Target: copper chaperone PCu(A)C from Alphaproteobacteria.

Target sequence: MSIRYLNSNTLHFTAMIALAVIVFGGHAQAAGVTVSNGWIRKLPANLPAAGYFELHNGGDKAVSLTGANSPACGMLMLHQSKDIGGMEHMSDVASVDVAAGKTVTFAPGGYHLMCMHPGPALQIGAKVPVTLNFRGGTKVVADFAVRNAGGK

Starting minibinder: MPKVKKYTKEDALIILKDQPGITYPSSVTPEDIDGFEYESENGEEKVILLLVNTIPPILFVLKGDKPFSQPVSKEMIDEIKKNLEEMAKQ

Co-folded model of the target and the binder:
Amino acid sequence: MSIRYLNSNTLHFTAMIALAVIVFGGHAQAAGVTVSNGWIRKLPANLPAAGYFELHNGGDKAVSLTGANSPACGMLMLHQSKDIGGMEHMSDVASVDVAAGKTVTFAPGGYHLMCMHPGPALQIGAKVPVTLNFRGGTKVVADFAVRNAGGK
Amino acid sequence: MPKVKKYTKEDALIILKDQPGITYPSSVTPEDIDGFEYESENGEEKVILLLVNTIPPILFVLKGDKPFSQPVSKEMIDEIKKNLEEMAKQ
């Protein structure tokens, strides 16, 4: 074995591992599902707080998000905002389906988590754990950043 | 003395859009809304007041998970806004 010939694939593999470590911040995975960019909007007067994130299904079968919880919330629910007849309203959502290979984005004006009765841990600048529950019993836990009304 | 803070119009609209249990016209823009936080003298009561200039104008009073709203006259909502803006200067 020649010591002069350093395996370039080994050097690339090492660099890719270092980059992968840097990139993994802010992600949570289970059963091929990735939860990323989680955040919660904290409002004054202990108003309900909306949570947003991206849900990617990297698996080969559809998954169904059926609920959520957090110790930072008295209740954490799946919600959807809709425009019906020119009027905005929210409704409870029993489940959100994500087809294999697809991403569903929870964003203002669409799907969101609703944190009812925010607890003392829900403070701007903190991170709070959110557990996402899937049909079949799979759970994914991700940290959600708590932000002010402007999203910062 | 009670404390009043005025929100930006953009933040007021964000607060409105985040409220479960209310309905409002989807055409509302930042120009149509003013938002204030009212804190009682002892600091124990905080409410958010949203003044939405639709037809008719709507006053929203937000505290916890039980919002209150009421259509009001243009004259009433303008007077409420004037008083809250004066209080917010202090």
């Amino acid at each position: 074995m020649s010591i002069r010939y350093l395996n370039s694939n080994t050097l690339h593999f090492t660099a890719m591992i270092a980059l992968a470590v840097i990139v993994f911040g802010g992600h949570a995975q289970a059963a091929g599902v990735t939860v990323s960019n989680g955040w919660i909007r904290k409002l004054p007067a202990n108003l309900p707080a909306a949570g947003y994130f991206e849900l990617h299904n990297g698996g080969d079968k559809a998954v169904s998000l059926t609920g959520a919880n957090s110790p930072a919330c008295g209740m954490l629910m799946l919600h959807q905002s809709k425009d019906i007849g020119g009027m905005e309203h929210m409704s409870d959502v029993a489940s959100v389906d994500v087809a294999a290979g697809k991403t569903v984005t929870f964003a203002p004006g669409g799907y969101h988590l609703m944190c009812m009765h925010p607890g003392p841990a829900l403070q701007i600048g903190a991170k709070v754990p959110v557990t996402l529950n899937f049909r079949g019993g799979t759970k994914v836990v991700a940290d959600f950043a708590v932000r002010n009304a402007g999203g910062k | 003395m009670p404390k009043v803070k005025k929100y930006t119009k953009e933040d007021a609209l964000i607060i409105l859009k985040d409220q479960p249990g209310i309905t409002y016209p989807s055409s509302v823009t930042p120009e149509d809304i003013d938002g204030f936080e009212y804190e009682s003298e002892n600091g124990e009561e905080k409410v958010i007041l949203l003044l939405v200039n639709t037809i008719p104008p709507i006053l929203f009073v937000l505290k916890g998970d039980k919002p209150f709203s009421q259509p009001v006259s243009k004259e009433m909502i303008d007077e409420i806004k004037k008083n809250l803006e004066e209080m917010a200067k202090q």

Every structure and binding outcome here is a computed prediction rather than a measurement.

## Design 1

Q: Should I expect the binder edits D18E/K81L to leave binding intact, or change it?

A: Expect a change for the better. Like D18, binder E18 in helix 1 forms a salt bridge with target R41 and a hydrogen bond with target Y52, and its extra length may improve their geometry. It gives up target L43, while binder I15 gains target P44. Position 81 makes no lasting contact, though its contribution is not isolated. Both edits enter the baseline.

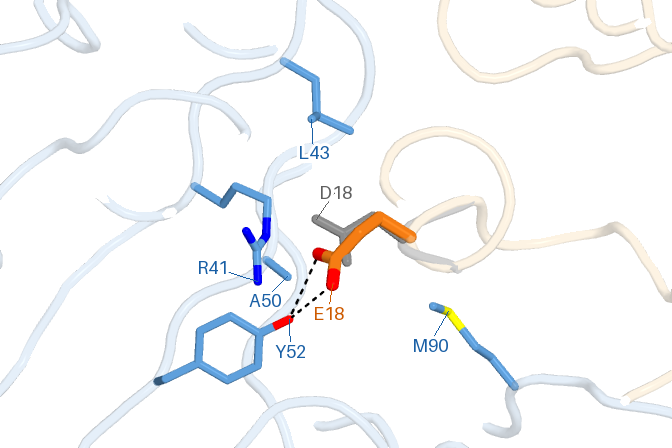
D18E, old side chain gray and new orange, with target R41, L43, A50, Y52 and M90 in blue. In every panel, a dashed line is a polar contact in that particular model; only those that persist from model to model count as bonds in the text.

## Design 2

Q: Is predicted binding gained or reduced with D11F/K46R?

A: Gained. In helix 1, binder D11 only grazes target A149, whereas F11 rests against target P44 and A149, nonpolar residues that plausibly suit a ring better than a charge. Binder Y7 and I15 lose target P44, and position 46 keeps target A45. Both edits carry forward.

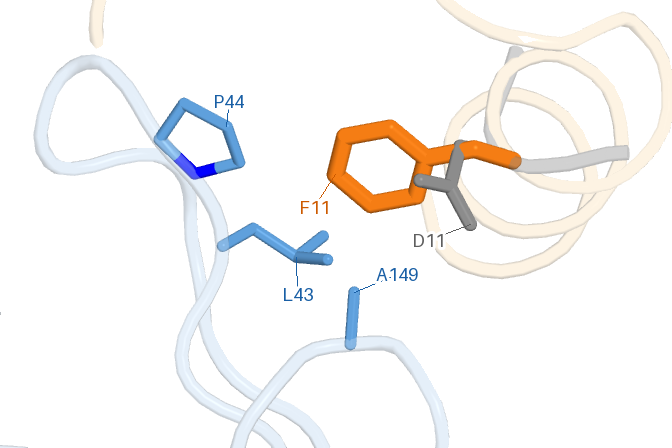
D11F beside target L43, P44 and A149.

## Design 3

Q: Any predicted binding benefit from I14W/P25M/D65Y?

A: None. The set is a major liability. In the baseline, binder I14 meets target R41, binder P25 meets target M87, and binder D65 hydrogen-bonds to target H117. Larger side chains may not fit, but the variant cannot be placed reliably, so the cause stays open.

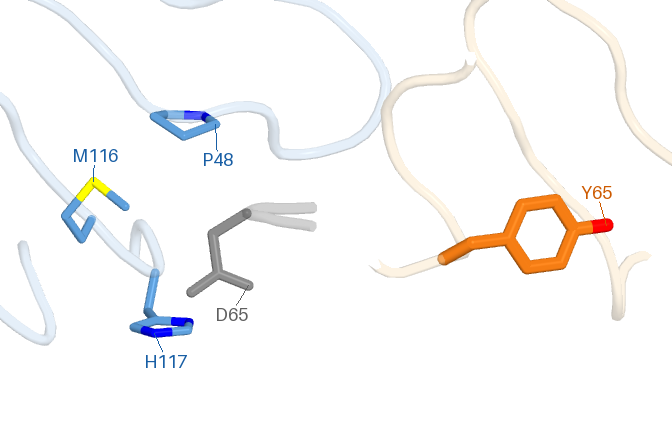
D65Y, overlaid on the baseline pose, near target P48, M116 and H117.

## Design 4

Q: Does F11D/T23N undermine what the baseline already does well?

A: Yes, predicted binding falls sharply. Removing the binder's F11 ring gives up its hold on target P44. Binder loop residue 23 trades contact with target M87 for a hydrogen bond to target H89, and the binder shifts position. The new bond apparently cannot repay the lost nonpolar contacts.

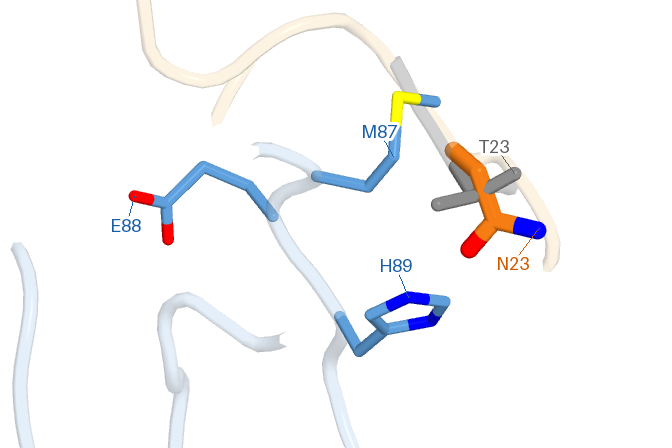
T23N beside target M87, E88 and H89.

## Design 5

Q: Should I expect F11D/P71A to leave binding intact, or change it?

A: Expect a change for the worse. Binder D11 holds neither target P44 nor A149, although binder Y7 and I15 return to that proline. Position 71 lies outside the interface, making the missing ring the likelier cause. The milder loss also suggests that T23N adds harm in design 4.

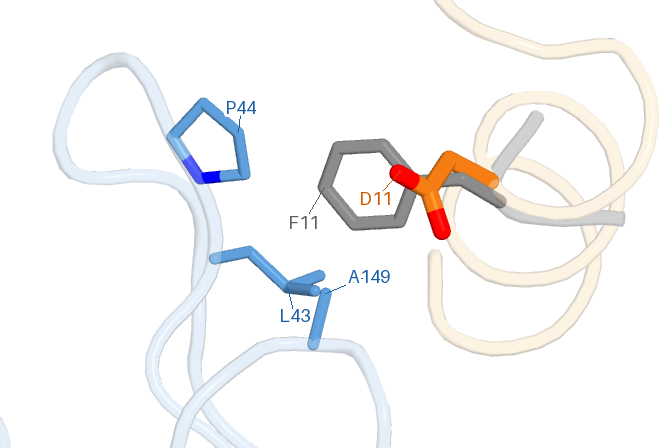
F11D beside target L43, P44 and A149.

## Design 6

Q: Is predicted binding gained or reduced with I15T/D65Y?

A: Greatly reduced. Binder loop residue Y65 still lies against target M116 and H117 but lacks the aspartate's hydrogen bond to that histidine. Binder T15 puts a polar group near target L43 and L47, which isoleucine also only brushes. Either edit could be responsible.

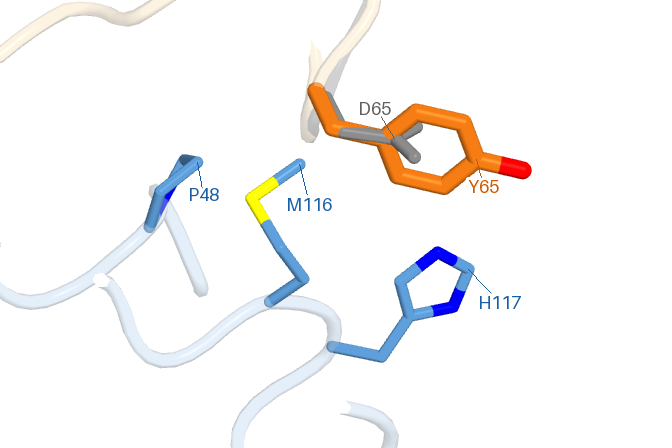
D65Y beside target P48, M116 and H117.

## Design 7

Q: Any predicted binding benefit from I14E/P25I?

A: None. The pair is a serious liability, and no dependable complex emerges. Glutamate might seem a natural partner for target R41, but binder I14 may serve by covering the arginine's hydrocarbon stem. Replacing binder P25, next to target M87, could also loosen its loop.

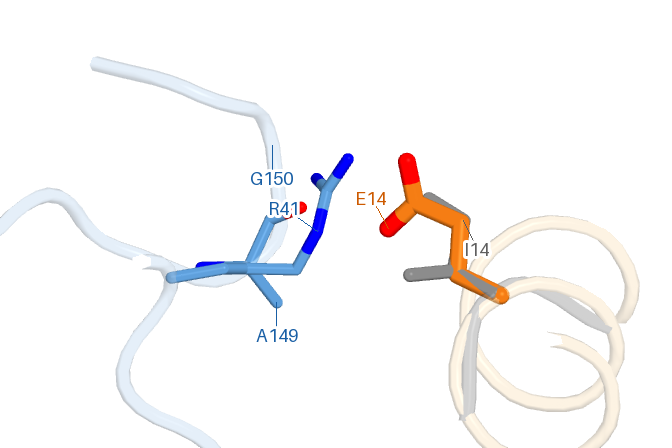
I14E, overlaid on the baseline pose, near target R41, A149 and G150.

## Design 8

Q: Does E37L/I55E/E79K undermine the baseline's strengths?

A: No, it is predicted to build on them. Binder position 37, in strand 2, skims target P44 before and after, and positions 55 and 79 stay off the target, so their contacts do not explain the gain. Elsewhere, binder E18 reaches target A50 and binder S26 adds a hydrogen bond to the target M87 backbone, while binder R46 and I48 lose contacts. All three edits join the baseline.

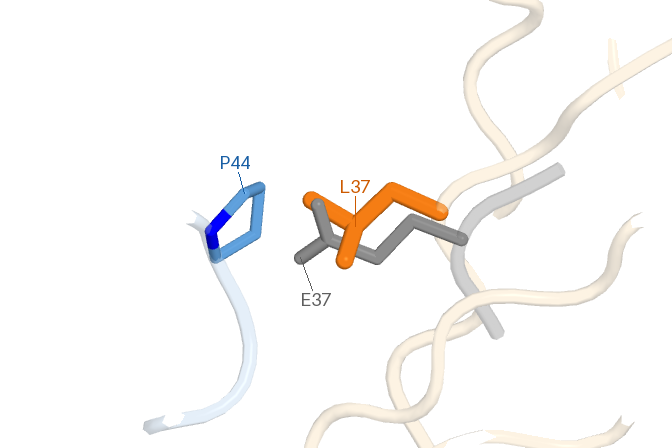
E37L beside target P44.

## Design 9

Q: Should I expect Q19L/R46K/K63I to preserve binding, or change it?

A: Expect it to become much worse. Binder loop positions 19 and 63 lose most of their faint contacts, including those with target L47, while binder K46 settles against target A45. The harm may be indirect: binder P20 loses target M90, binder E45 loses target A45, and binder S26 loses a hydrogen bond to target E88.

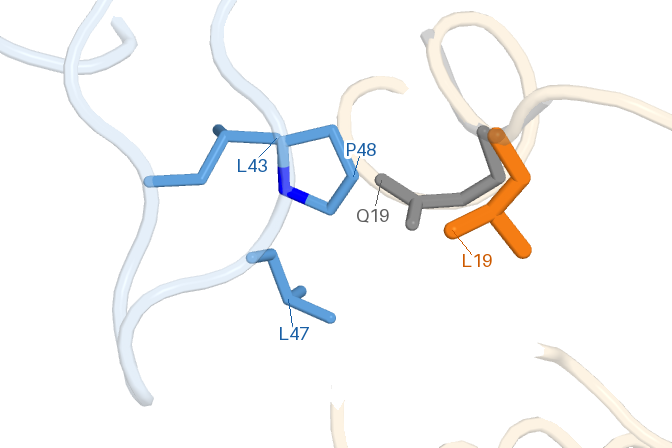
Q19L beside target L43, L47 and P48.

## Design 10

Q: Is predicted binding gained or reduced with I14T/K17P/L62R?

A: Severely reduced, with no trustworthy placement of the binder. Threonine shrinks the side chain facing target R41, proline may distort binder helix 1, and arginine brings charge to where binder L62 meets the nonpolar target L47. These effects cannot be separated.

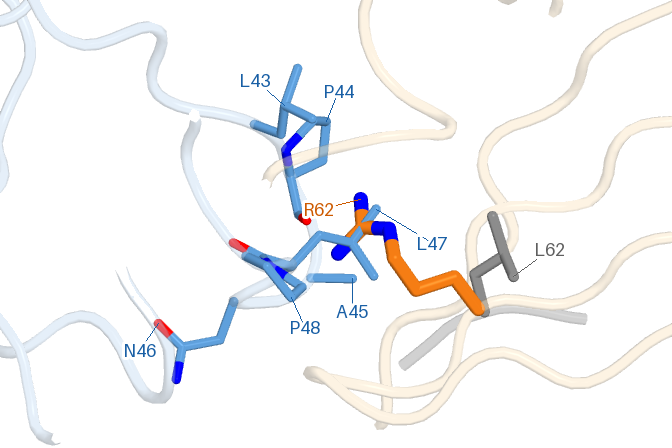
L62R, overlaid on the baseline pose, near target L43 through P48.

## Design 11

Q: Any predicted binding benefit from Y7L/E18F?

A: None. It carries a heavy cost. Binder F18 leans on target A50 and Y52 but forms neither the salt bridge to target R41 nor the hydrogen bond to target Y52. Binder position 7 loses only a glancing touch on target P44, so the missing carboxylate is the stronger suspect.

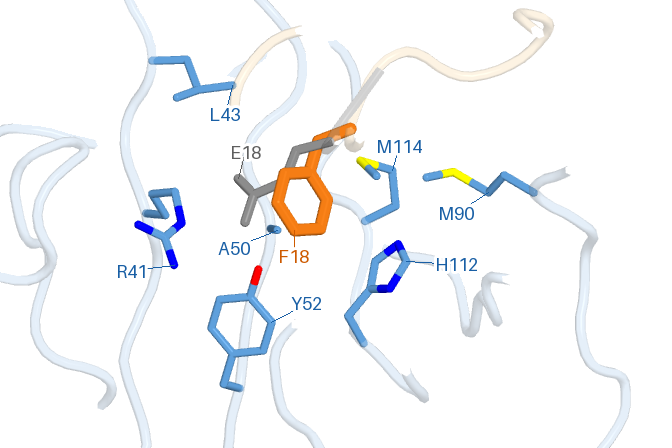
E18F among target R41, L43, A50, Y52, M90, H112 and M114.

## Design 12

Q: Does F11D/E18D/P20I undermine what the baseline does well?

A: Yes, predicted binding is far poorer, and the bound arrangement is uncertain. Both aspartates occur in the starting binder, which does form a modelled interface, so suspicion also falls on P20I. Binder P20 nestles among target P48, M90, M114 and M116, where isoleucine may fit badly or reshape the binder's loop.

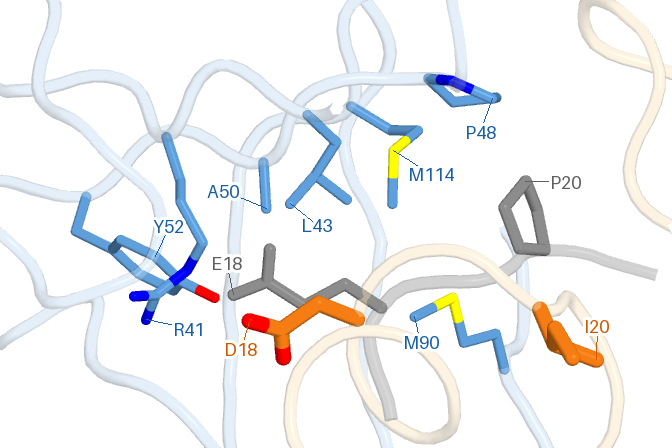
E18D/P20I, overlaid on the baseline pose, near target R41, P48, Y52, M90 and M114.

## Design 13

Q: Should I expect E45S/L62Q to leave binding intact, or change it?

A: Expect a large change for the worse. In strand 3, the shorter binder S45 loses target A45. In strand 4, binder Q62 still meets target L47, but a polar amide probably suits it less than leucine does. Binder S26 also loses hydrogen bonds to the backbone of target M87 and E88.

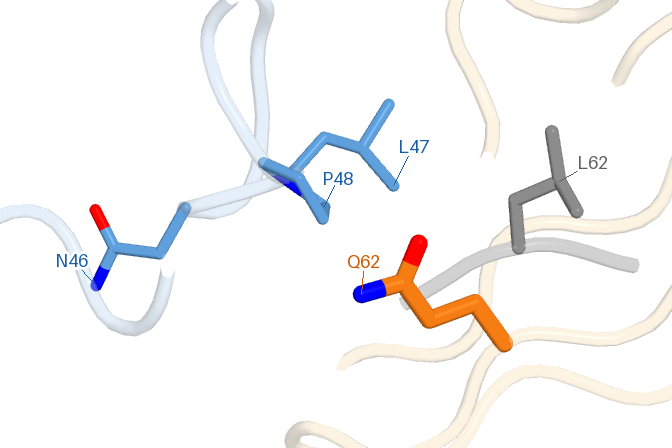
L62Q beside target N46, L47 and P48.

## Design 14

Q: Is predicted binding gained or reduced with P25W/D65L?

A: Sharply reduced, leaving no credible complex to inspect. Leucine cannot reproduce binder D65's hydrogen bond to target H117, and tryptophan replaces a compact, rigid proline beside target M87. Either loss might matter.

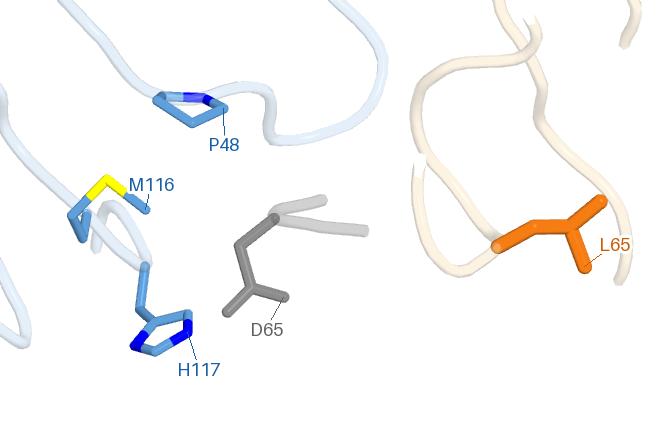
D65L, overlaid on the baseline pose, near target P48, M116 and H117.

## Design 15

Q: Any predicted binding benefit from T23S/R46W?

A: No real benefit, no real harm. Binder S23 touches target H89, as T23 does in the baseline, and binder W46, like R46, only grazes target A45. Both positions appear to tolerate these edits, and the baseline stays.

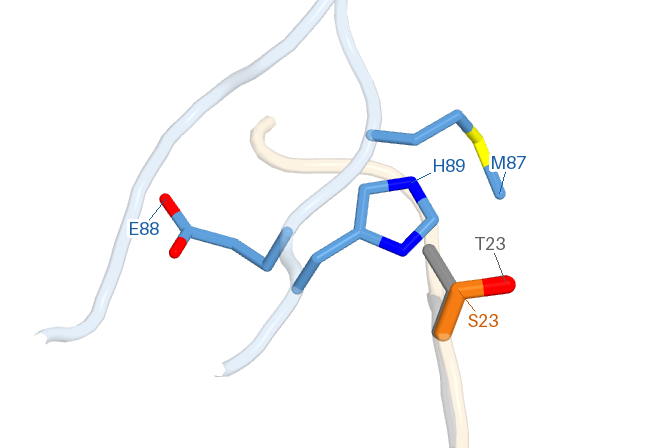
T23S beside target M87, E88 and H89.

## What the predictions favor

Design 8 is the best overall. It carries D11F/D18E/E37L/K46R/I55E/E79K/K81L and is predicted to bind far better than the start, with a confidently modelled interface.

Final sequence: MPKVKKYTKEFALIILKEQPGITYPSSVTPEDIDGFLYESENGEERVILLLVNTEPPILFVLKGDKPFSQPVSKEMIDKILKNLEEMAKQ

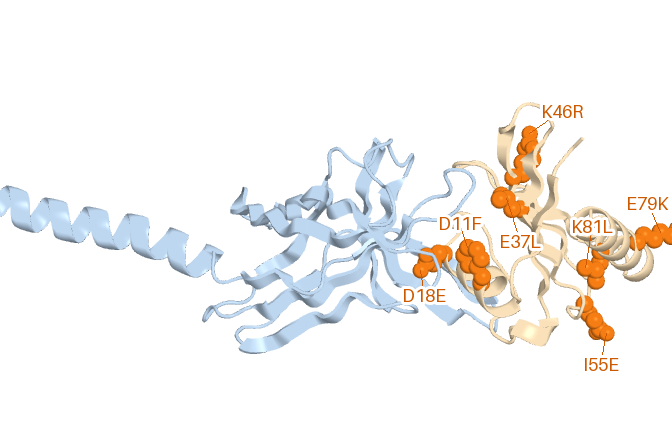
The final complex, target pale blue and binder pale orange, with side chains that differ from the start as orange spheres.

On binder helix 1, the predictions favor a nonpolar ring at 11 for target P44 and A149, isoleucine at 14 for target R41, and glutamate at 18 for target R41 and Y52. In the following loop, they favor keeping P20 in the target's methionine-rich patch and P25 against target M87. Binder Y24 and S26, never edited, supply hydrogen bonds within target D83 to E88.

Further along the binder, the favored choices are E45 against target A45, nonpolar V47 and L62 against target L47, and a hydrogen-bonding D65 for target H117, with the binder's G64 backbone bonded to target A45.

The predictions discourage aspartate at binder position 11, losing the acid at 18, polar residues at 14 or 62, replacing either loop proline, and bulky hydrophobic residues at 65. Because every design combines edits, each preference remains an inference.